How do you cover an oily patch on a protein when almost everything around it carries a charge? That is the problem posed by this site on a polymerase beta nucleotidyltransferase domain-containing protein from Nanoarchaeota. A helix presents phenylalanine, methionine and leucine side chains, while aspartates and glutamates crowd the surroundings. A binder has to bury the first group without stranding the second away from water or a partner.

The target sequence is: MEMDRRAIEIARKIKENLEKKGIKIEKIILFGSRAKENYKKESDYDFIIVSKDFKDIPIFRRMEMVLDIKEDIDVICLTPEEFEREKNFLGSIVSYALKEGIEIKL

The starting design is a helical minibinder of 66 residues: NEEDEERARVKRFLRMGFRVVRRALEQHGASAEELRSELLEIARERFSEAEAREIEPRLDEFLRSL

The predicted pose of the binder on its target:
């Protein structure tokens, strides 16, 4: 499966943006239609972002950190603890992302 | 132009915010009222008063649809 070069570019922008705000990314997972190569041109890029630096940051403030990125992205920002907990929920977005997603190594 | 970019920012905010709300309600029994308040606080900080007033009823409609 060929990885979407655009997805890698967007992930790099997310990483740079968050690092300027003091958030070191530990894991980025592309999921949804863009991870499966059965997407439409206008489909969003769906990411899970994992960082211990999200600890004690309210969930909407995490979302706010990526609002300046102009591409059509949809992002779920989790601590490692939240990520591990959610992957155990059957039917959760995290469990689906682990099954069908692609981890992007930057 | 700036008006088009501003509307695009509002749309991105609503899209991502609604996903966060839906996920929080599904997983943790979070309070819809608390989630509403938190999202609107950010909206008032990031957008003009007119845009924040536009966002509030859309958030309320979304919450009612759940």
């Amino acid at each position: 499966m060929e990885m979407d070069r655009r997805a890698i570019e967007i992930a790099r922008k997310i990483k740079e943006n968050l690092e300027k705000k003091g958030i070191k990314i530990e894991k980025i997972i592309l999921f949804g239609s863009r991870a499966k190569e059965n997407y439409k041109k206008e489909s969003d890029y769906d990411f899970i972002i994992v960082s211990k630096d999200f600890k004690d940051i309210p969930i909407f403030r995490r979302m706010e950190m990526v609002l300046d990125i102009k591409e059509d992205i949809d992002v779920i920002c989790l601590t490692p603890e939240e990520f591990e907990r959610e992957k155990n929920f059957l039917g959760s977005i995290v469990s689906y992302a682990l099954k069908e997603g692609i981890e992007i190594k930057l | 132009n700036e008006e088009d970019e501003e509307r695009a920012r509002v749309k991105r905010f609503l899209r991502m915010g609604f996903r966060v709300v839906r996920r929080a309600l599904e997983q943790h029994g979070a309070s819809a009222e608390e989630l509403r308040s938190e999202l609107l606080e950010i909206a008032r900080e990031r957008f003009s008063e007119a845009e924040a007033r536009e966002i509030e009823p859309r958030l309320d409609e979304f919450l009612r649809s759940l």

Every structure here is a model of the target and binder together, and every outcome is predicted from such models rather than measured. Each candidate makes one or more swaps in the best design so far.

The first candidate combines p.Met16Lys, p.Gly17Ile, p.Arg19Tyr and p.Glu41Asp. The binder's Met16 nestles against target Met63, Val66, Leu67 and Asp74, and Gly17 grazes target Phe60 and Met63. Binder Arg19 forms salt bridges with target Asp46 and Asp74, as binder Glu41 does with target Arg61. Predicted affinity decreases sharply, and the model cannot place the binder reliably. Putting a charge into an oily patch while removing one from an acidic patch is a plausible cause, though the four swaps cannot be separated.

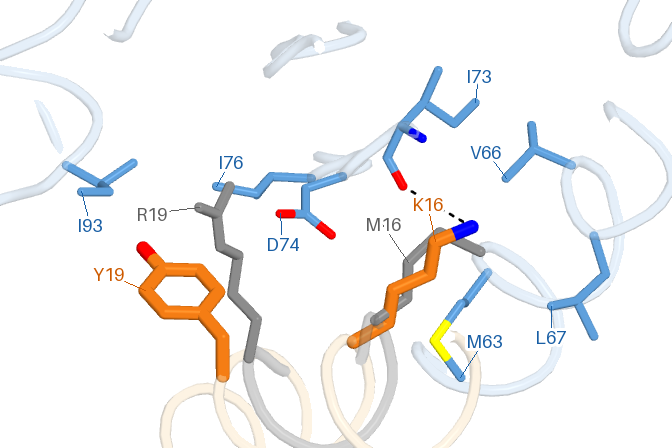
The p.Met16Lys and p.Arg19Tyr swaps near target Met63, Leu67 and Asp74, with old side chains in gray, new ones in orange and target residues in blue. The close-ups each come from a single predicted structure, whose polar contacts are dashed; the text goes by what most predictions agree on, which may be fewer bonds.

Next comes p.Val20Pro, in the binder's first helix, where the valine rests against target Ile59 and Phe60. This candidate ranks far lower than the starting design and has no dependable bound arrangement. Proline lacks the backbone NH that a helix uses for hydrogen bonding, so it probably distorts the segment carrying much of the interface.

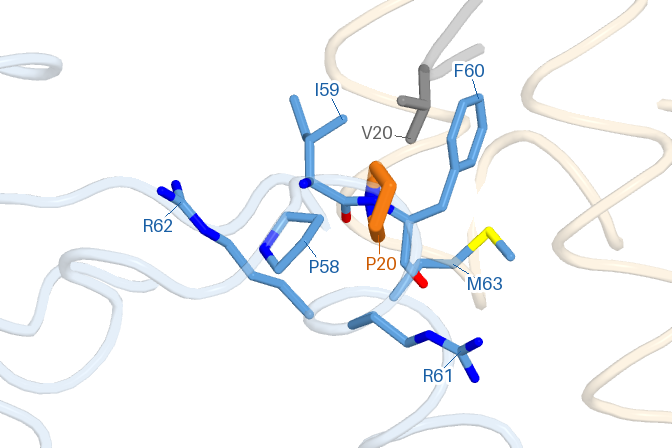
The p.Val20Pro variant laid onto the earlier design's pose, beside target Ile59, Phe60 and Met63.

With p.Val20Lys, the same valine beside target Ile59 and Phe60 gives way to a long, positive side chain. Predicted affinity is essentially unchanged, so the starting design stays. The lysine lies along target Ile59 and Met63, pairs with Asp74 and hydrogen bonds to the backbone of Val75. Meanwhile, binder Arg19 loses contact with target Ile76, and binder Gln27 loses its hydrogen bond to target Glu86. The gains and losses may simply cancel.

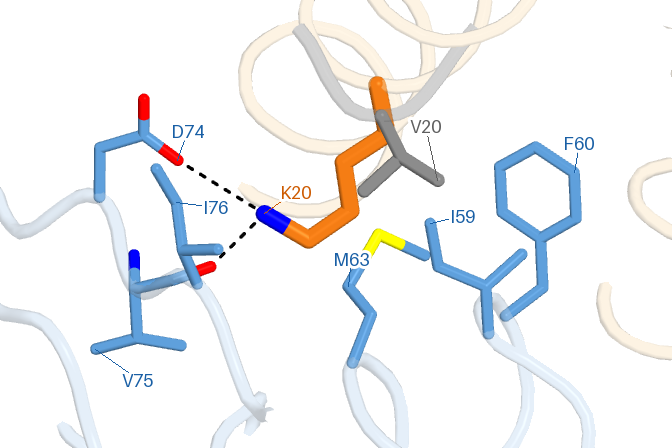
The p.Val20Lys swap with target Ile59, Met63, Asp74 and Val75.

The swap p.Arg9Lys alters a first-helix residue that has no lasting contact with the target. Predicted affinity increases, and this becomes the best design so far. Lys9 leans on target Leu67 and forms a salt bridge with Asp68. Binder Phe47 also reaches that leucine, and binder Glu5 replaces Arg12 in packing against target Lys70. Since the charge is conserved, lysine's shorter, slimmer shape probably fits this spot better.

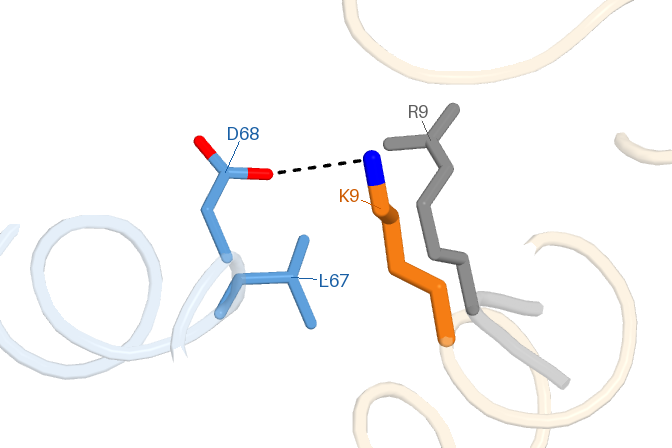
The p.Arg9Lys swap beside target Leu67 and Asp68.

With Lys9 in place, the next candidate adds p.Gln27Leu and p.Leu39Phe. Binder Gln27 hydrogen bonds to target Glu86, while Leu39, on the binder's second helix, touches target Phe60. The pair ranks lower. Leu27 sits against target Glu86 and Phe89, and Phe39 keeps the contact with Phe60. In this setting, the new packing may not repay the lost hydrogen bond.

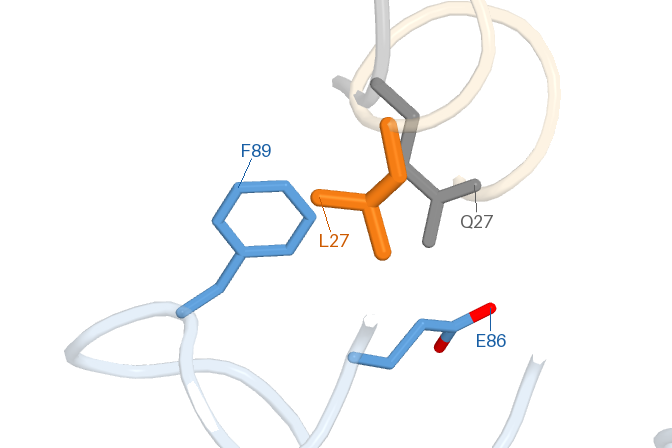
The p.Gln27Leu swap with target Glu86 and Phe89.

Another candidate brings together p.Glu5His, p.Arg23Lys, p.Ile42Gln and p.Arg46Phe. On the binder's first helix, Glu5 touches target Lys70, and Arg23 meets target Ile76 and pairs with Glu86. On its second, Ile42 covers target Phe60, Arg61 and Glu64, and Arg46 bridges to target Glu64 and Asp68. The result is a large decrease in predicted affinity, with no trustworthy pose. Disturbing salt bridges while making a hydrophobic contact polar may be too much at once.

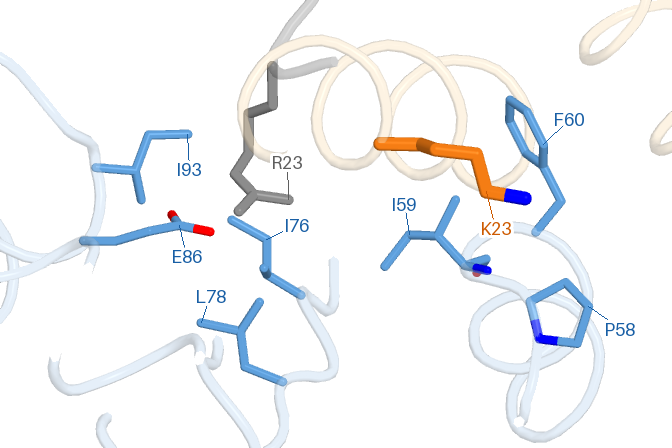
The p.Arg23Lys swap laid onto the earlier design's pose, near target Ile76, Leu78 and Glu86.

Now consider p.Glu5Gln with p.Arg15Glu. Binder Glu5 lies against target Lys70, while binder Arg15 pairs with target Asp44, touches Asp74 and hydrogen bonds to the backbone of Ile73. The candidate ranks much lower. Gln5 holds no steady contact, Glu15 puts a negative charge next to target Asp44, and binder Lys9 loses its hold on target Leu67 and Asp68. Charge repulsion is the likeliest explanation, although it is not tested alone.

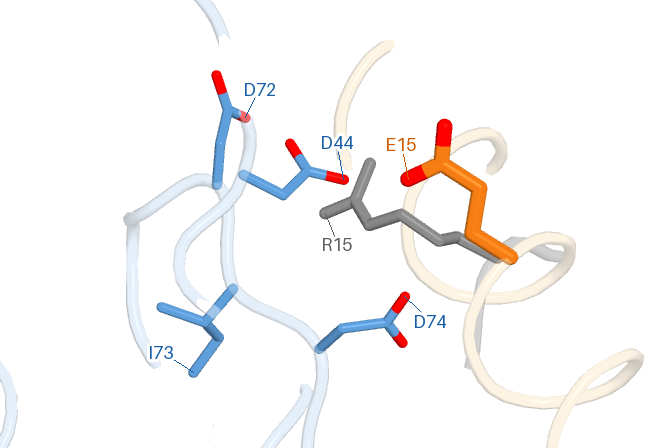
The p.Arg15Glu swap among target Asp44, Asp72, Ile73 and Asp74.

The pair p.Arg15Gln and p.Gly17Asp changes that same partner of target Asp44, along with the glycine that skims target Phe60 and Met63. Predicted affinity decreases steeply, and no convincing complex emerges. Glutamine cannot supply a salt bridge, and aspartate adds bulk and charge near an oily surface, so either swap could be responsible.

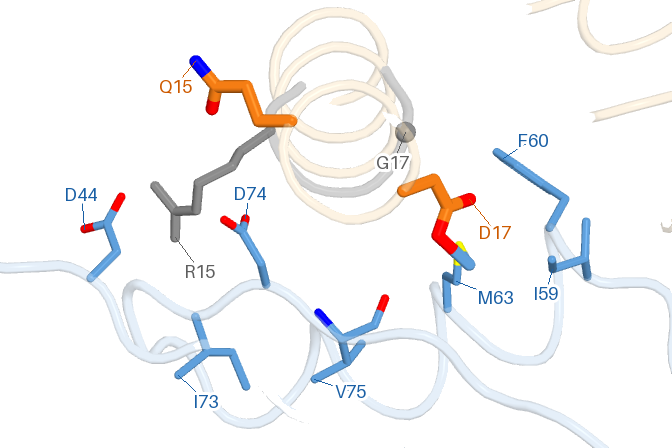
The p.Arg15Gln and p.Gly17Asp swaps with target Asp44, Phe60, Met63 and Asp74.

Two other binder arginines change in p.Arg23Thr and p.Arg46Asn. The first pairs with target Glu86, the second with target Glu64 and Asp68. The ranking hardly moves, and the swaps are not kept. Thr23 still touches target Ile76, Asn46 hydrogen bonds to target Glu64, and binder Val20 gains contact with target Met63. Even binder Lys9's salt bridge disappears, which suggests that some charge pairs are replaceable, perhaps because water competes for them.

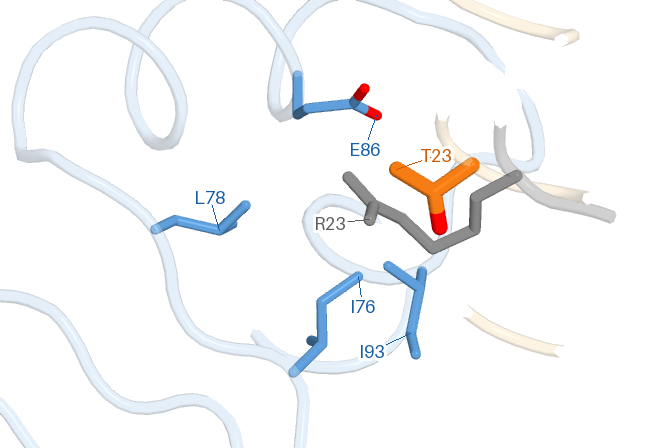
The p.Arg23Thr swap near target Ile76, Leu78, Glu86 and Ile93.

The following candidate carries p.Glu5Gln, p.Phe13Leu, p.Glu41Asp and p.Phe47Asn. The two binder glutamates meet target Lys70 and Arg61, respectively. Binder Phe13 covers target Met63 and Leu67, and Phe47 reaches that leucine from a binder loop. It ranks far below the best design so far, and its placement is uncertain. Removing both aromatic rings may leave the target's hydrophobic helix poorly covered.

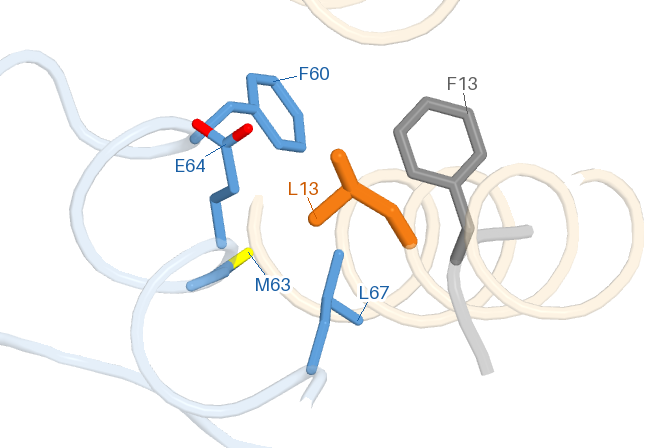
The p.Phe13Leu swap with target Phe60, Met63, Glu64 and Leu67.

Then come p.Phe13Tyr, p.Arg19Ala, p.Leu35Met and p.Glu38Gly. Binder Phe13 rests on target Met63 and Leu67, and binder Leu35 and Glu38 both touch target Phe60. Binder Arg19 stretches across target Phe31, Ile76 and Ile93 and pairs with Asp46 and Asp74. Predicted affinity decreases. Tyr13 and Met35 preserve their predecessors' contacts, but Ala19 has no stable partner and Gly38 only brushes Phe60. The missing arginine is a reasonable suspect, given how much it touched.

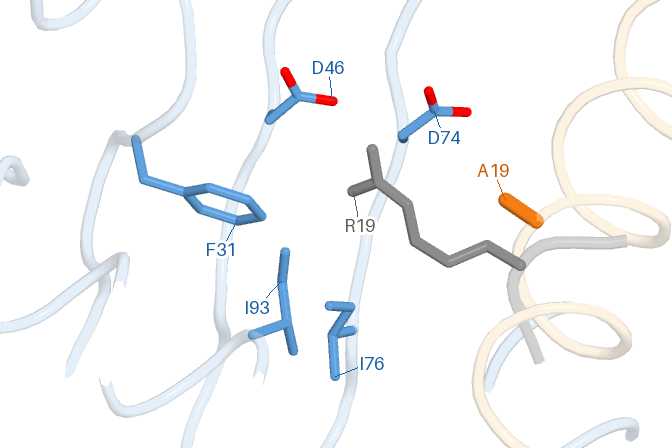
The p.Arg19Ala swap with target Phe31, Asp46, Asp74, Ile76 and Ile93.

In p.Val20Asp with p.Glu38Arg, both outgoing residues contact target Phe60, and the valine also meets Ile59. The candidate ranks higher, and both swaps are carried forward. Asp20 and Arg38 each lie against Phe60, while binder Arg15 gains a salt bridge to target Asp74. A small shift in seating might help, but the contacts do not clearly explain the gain.

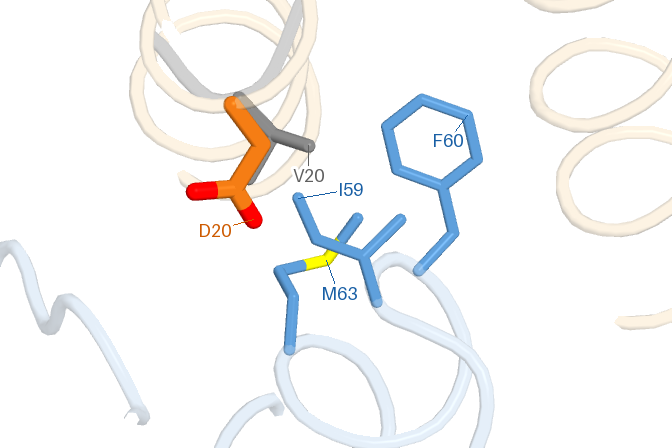
The p.Val20Asp swap beside target Ile59, Phe60 and Met63.

On that background come p.Val21Met and p.His28Tyr, both in the binder's first helix. Val21 touches target Phe60, whereas His28 has no consistent partner. Predicted affinity increases, giving a new best design so far. Met21 stays on Phe60, and Tyr28 lies against target Arg85 and Glu86, hydrogen bonding to the latter. Binder Gln27 also gains a backbone hydrogen bond with Arg85. The tyrosine plausibly extends the interface, though methionine may contribute a closer fit.

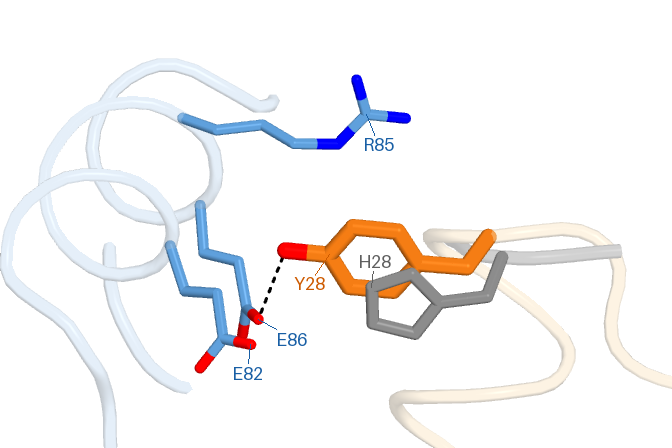
The p.His28Tyr swap near target Glu82, Arg85 and Glu86.

The swaps p.Gln27Leu and p.Leu39Phe now return, joined by p.Ile42Val and p.Leu59Thr. Binder Gln27 currently contacts target Arg85, Glu86 and Phe89. Binder Leu39 and Ile42 touch target Phe60, and Leu59, on the binder's third helix, makes no steady contact. This combination ranks higher, and all four swaps are kept. Leu27 rests on target Glu86 and Phe89, Phe39 and Val42 retain their predecessors' partners, and Thr59 stays out of the interface.

Why might a pair that ranked lower earlier be acceptable here? Binder Tyr28 now supplies the hydrogen bond to target Glu86, so giving up glutamine may cost less. The two accompanying swaps could also account for the difference.

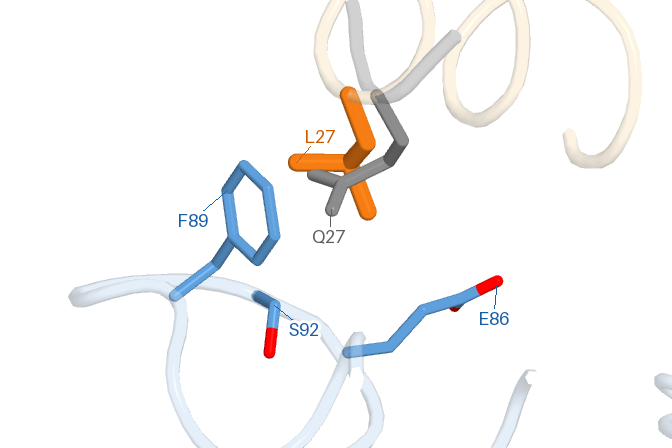
The p.Gln27Leu swap with target Glu86, Phe89 and Ser92.

The single swap p.Arg38Ala shortens a second-helix side chain that lies against target Phe60. Predicted affinity holds about level, and the arginine stays. Alanine still touches the ring, and binder Glu41 regains a salt bridge to target Arg61. Neither length nor positive charge appears essential at binder position 38.

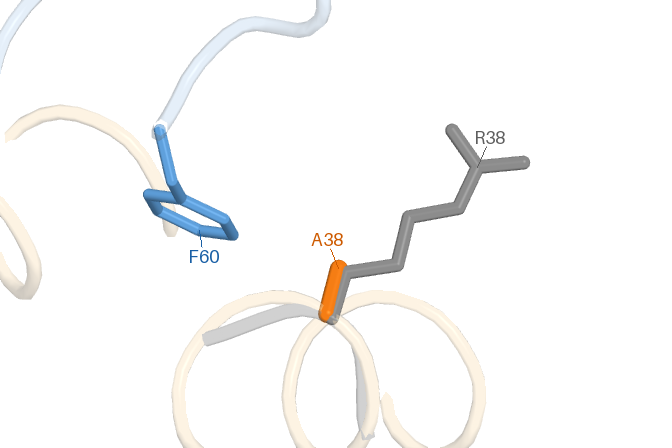
The p.Arg38Ala swap beside target Phe60.

Two more binder residues in contact with target Phe60 change in p.Leu35Glu and p.Phe39Ser. Here predicted affinity decreases greatly. Glu35 scarcely reaches the ring, and although Ser39 still touches it, serine offers little nonpolar surface. Together, the swaps probably dismantle the oily pocket that receives this phenylalanine.

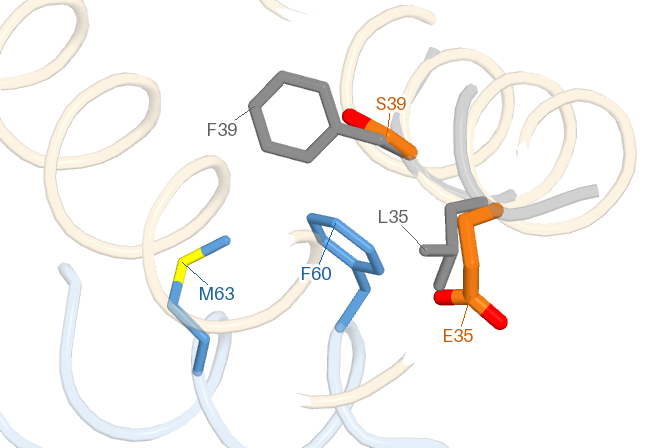
The p.Phe39Ser and p.Leu35Glu swaps with target Phe60 and Met63.

A further candidate combines p.Arg12Glu, p.Phe39Lys, p.Glu41Arg and p.Phe47Leu. Binder Arg12 hydrogen bonds to the backbone of target Leu67 and Ile69. Binder Phe39 and Phe47 meet target Phe60 and Leu67, respectively, and binder Glu41 only grazes target Arg61. It ranks far lower, without a reliable docking arrangement. Glutamate cannot donate arginine's hydrogen bonds, and lysine brings charge into the pocket around Phe60, so both are plausible contributors.

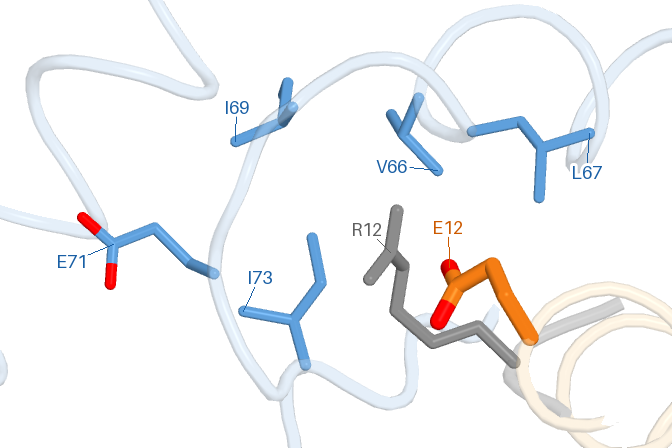
The p.Arg12Glu swap laid onto the earlier design's pose, near target Leu67, Ile69 and Glu71.

The best design overall carries p.Arg9Lys, p.Val20Asp, p.Val21Met, p.Gln27Leu, p.His28Tyr, p.Glu38Arg, p.Leu39Phe, p.Ile42Val and p.Leu59Thr. It ranks far higher than the starting design, and its interface is predicted with confidence.

Its sequence is: NEEDEERAKVKRFLRMGFRDMRRALELYGASAEELRSRFLEVARERFSEAEAREIEPRTDEFLRSL

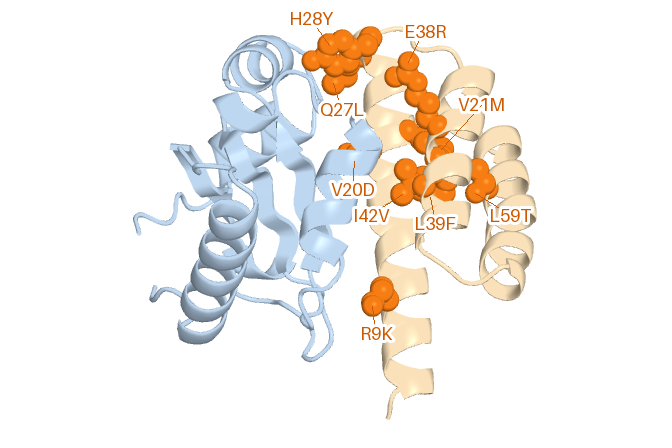
The whole final complex, with the target in pale blue, the binder in pale orange and side chains that differ from the start as orange spheres.

For this target, the predictions favor a hydrophobic center. Binder positions 21, 35, 39 and 42 surround target Phe60 with nonpolar side chains, while binder Phe13, Met16 and Phe47 cover the stretch around target Met63 and Leu67. Beside that center, they favor well-placed positive groups: arginines at binder positions 15 and 19 for target Asp44, Asp46 and Asp74, and an arginine at 12 for the target's backbone. Lysine at binder position 9, facing target Leu67 and Asp68, is the one gain traced to a single swap. At the far edge, the favored design sets binder Tyr28 and Leu27 against target Arg85, Glu86 and Phe89.

There is more latitude at binder positions 20, 23, 38 and 46. What the predictions disfavor is proline within the first helix and, judging from swaps made in combination, losing the arginines at 15 and 19, pointing an acid at target Asp44, or making the binder's hydrophobic center polar.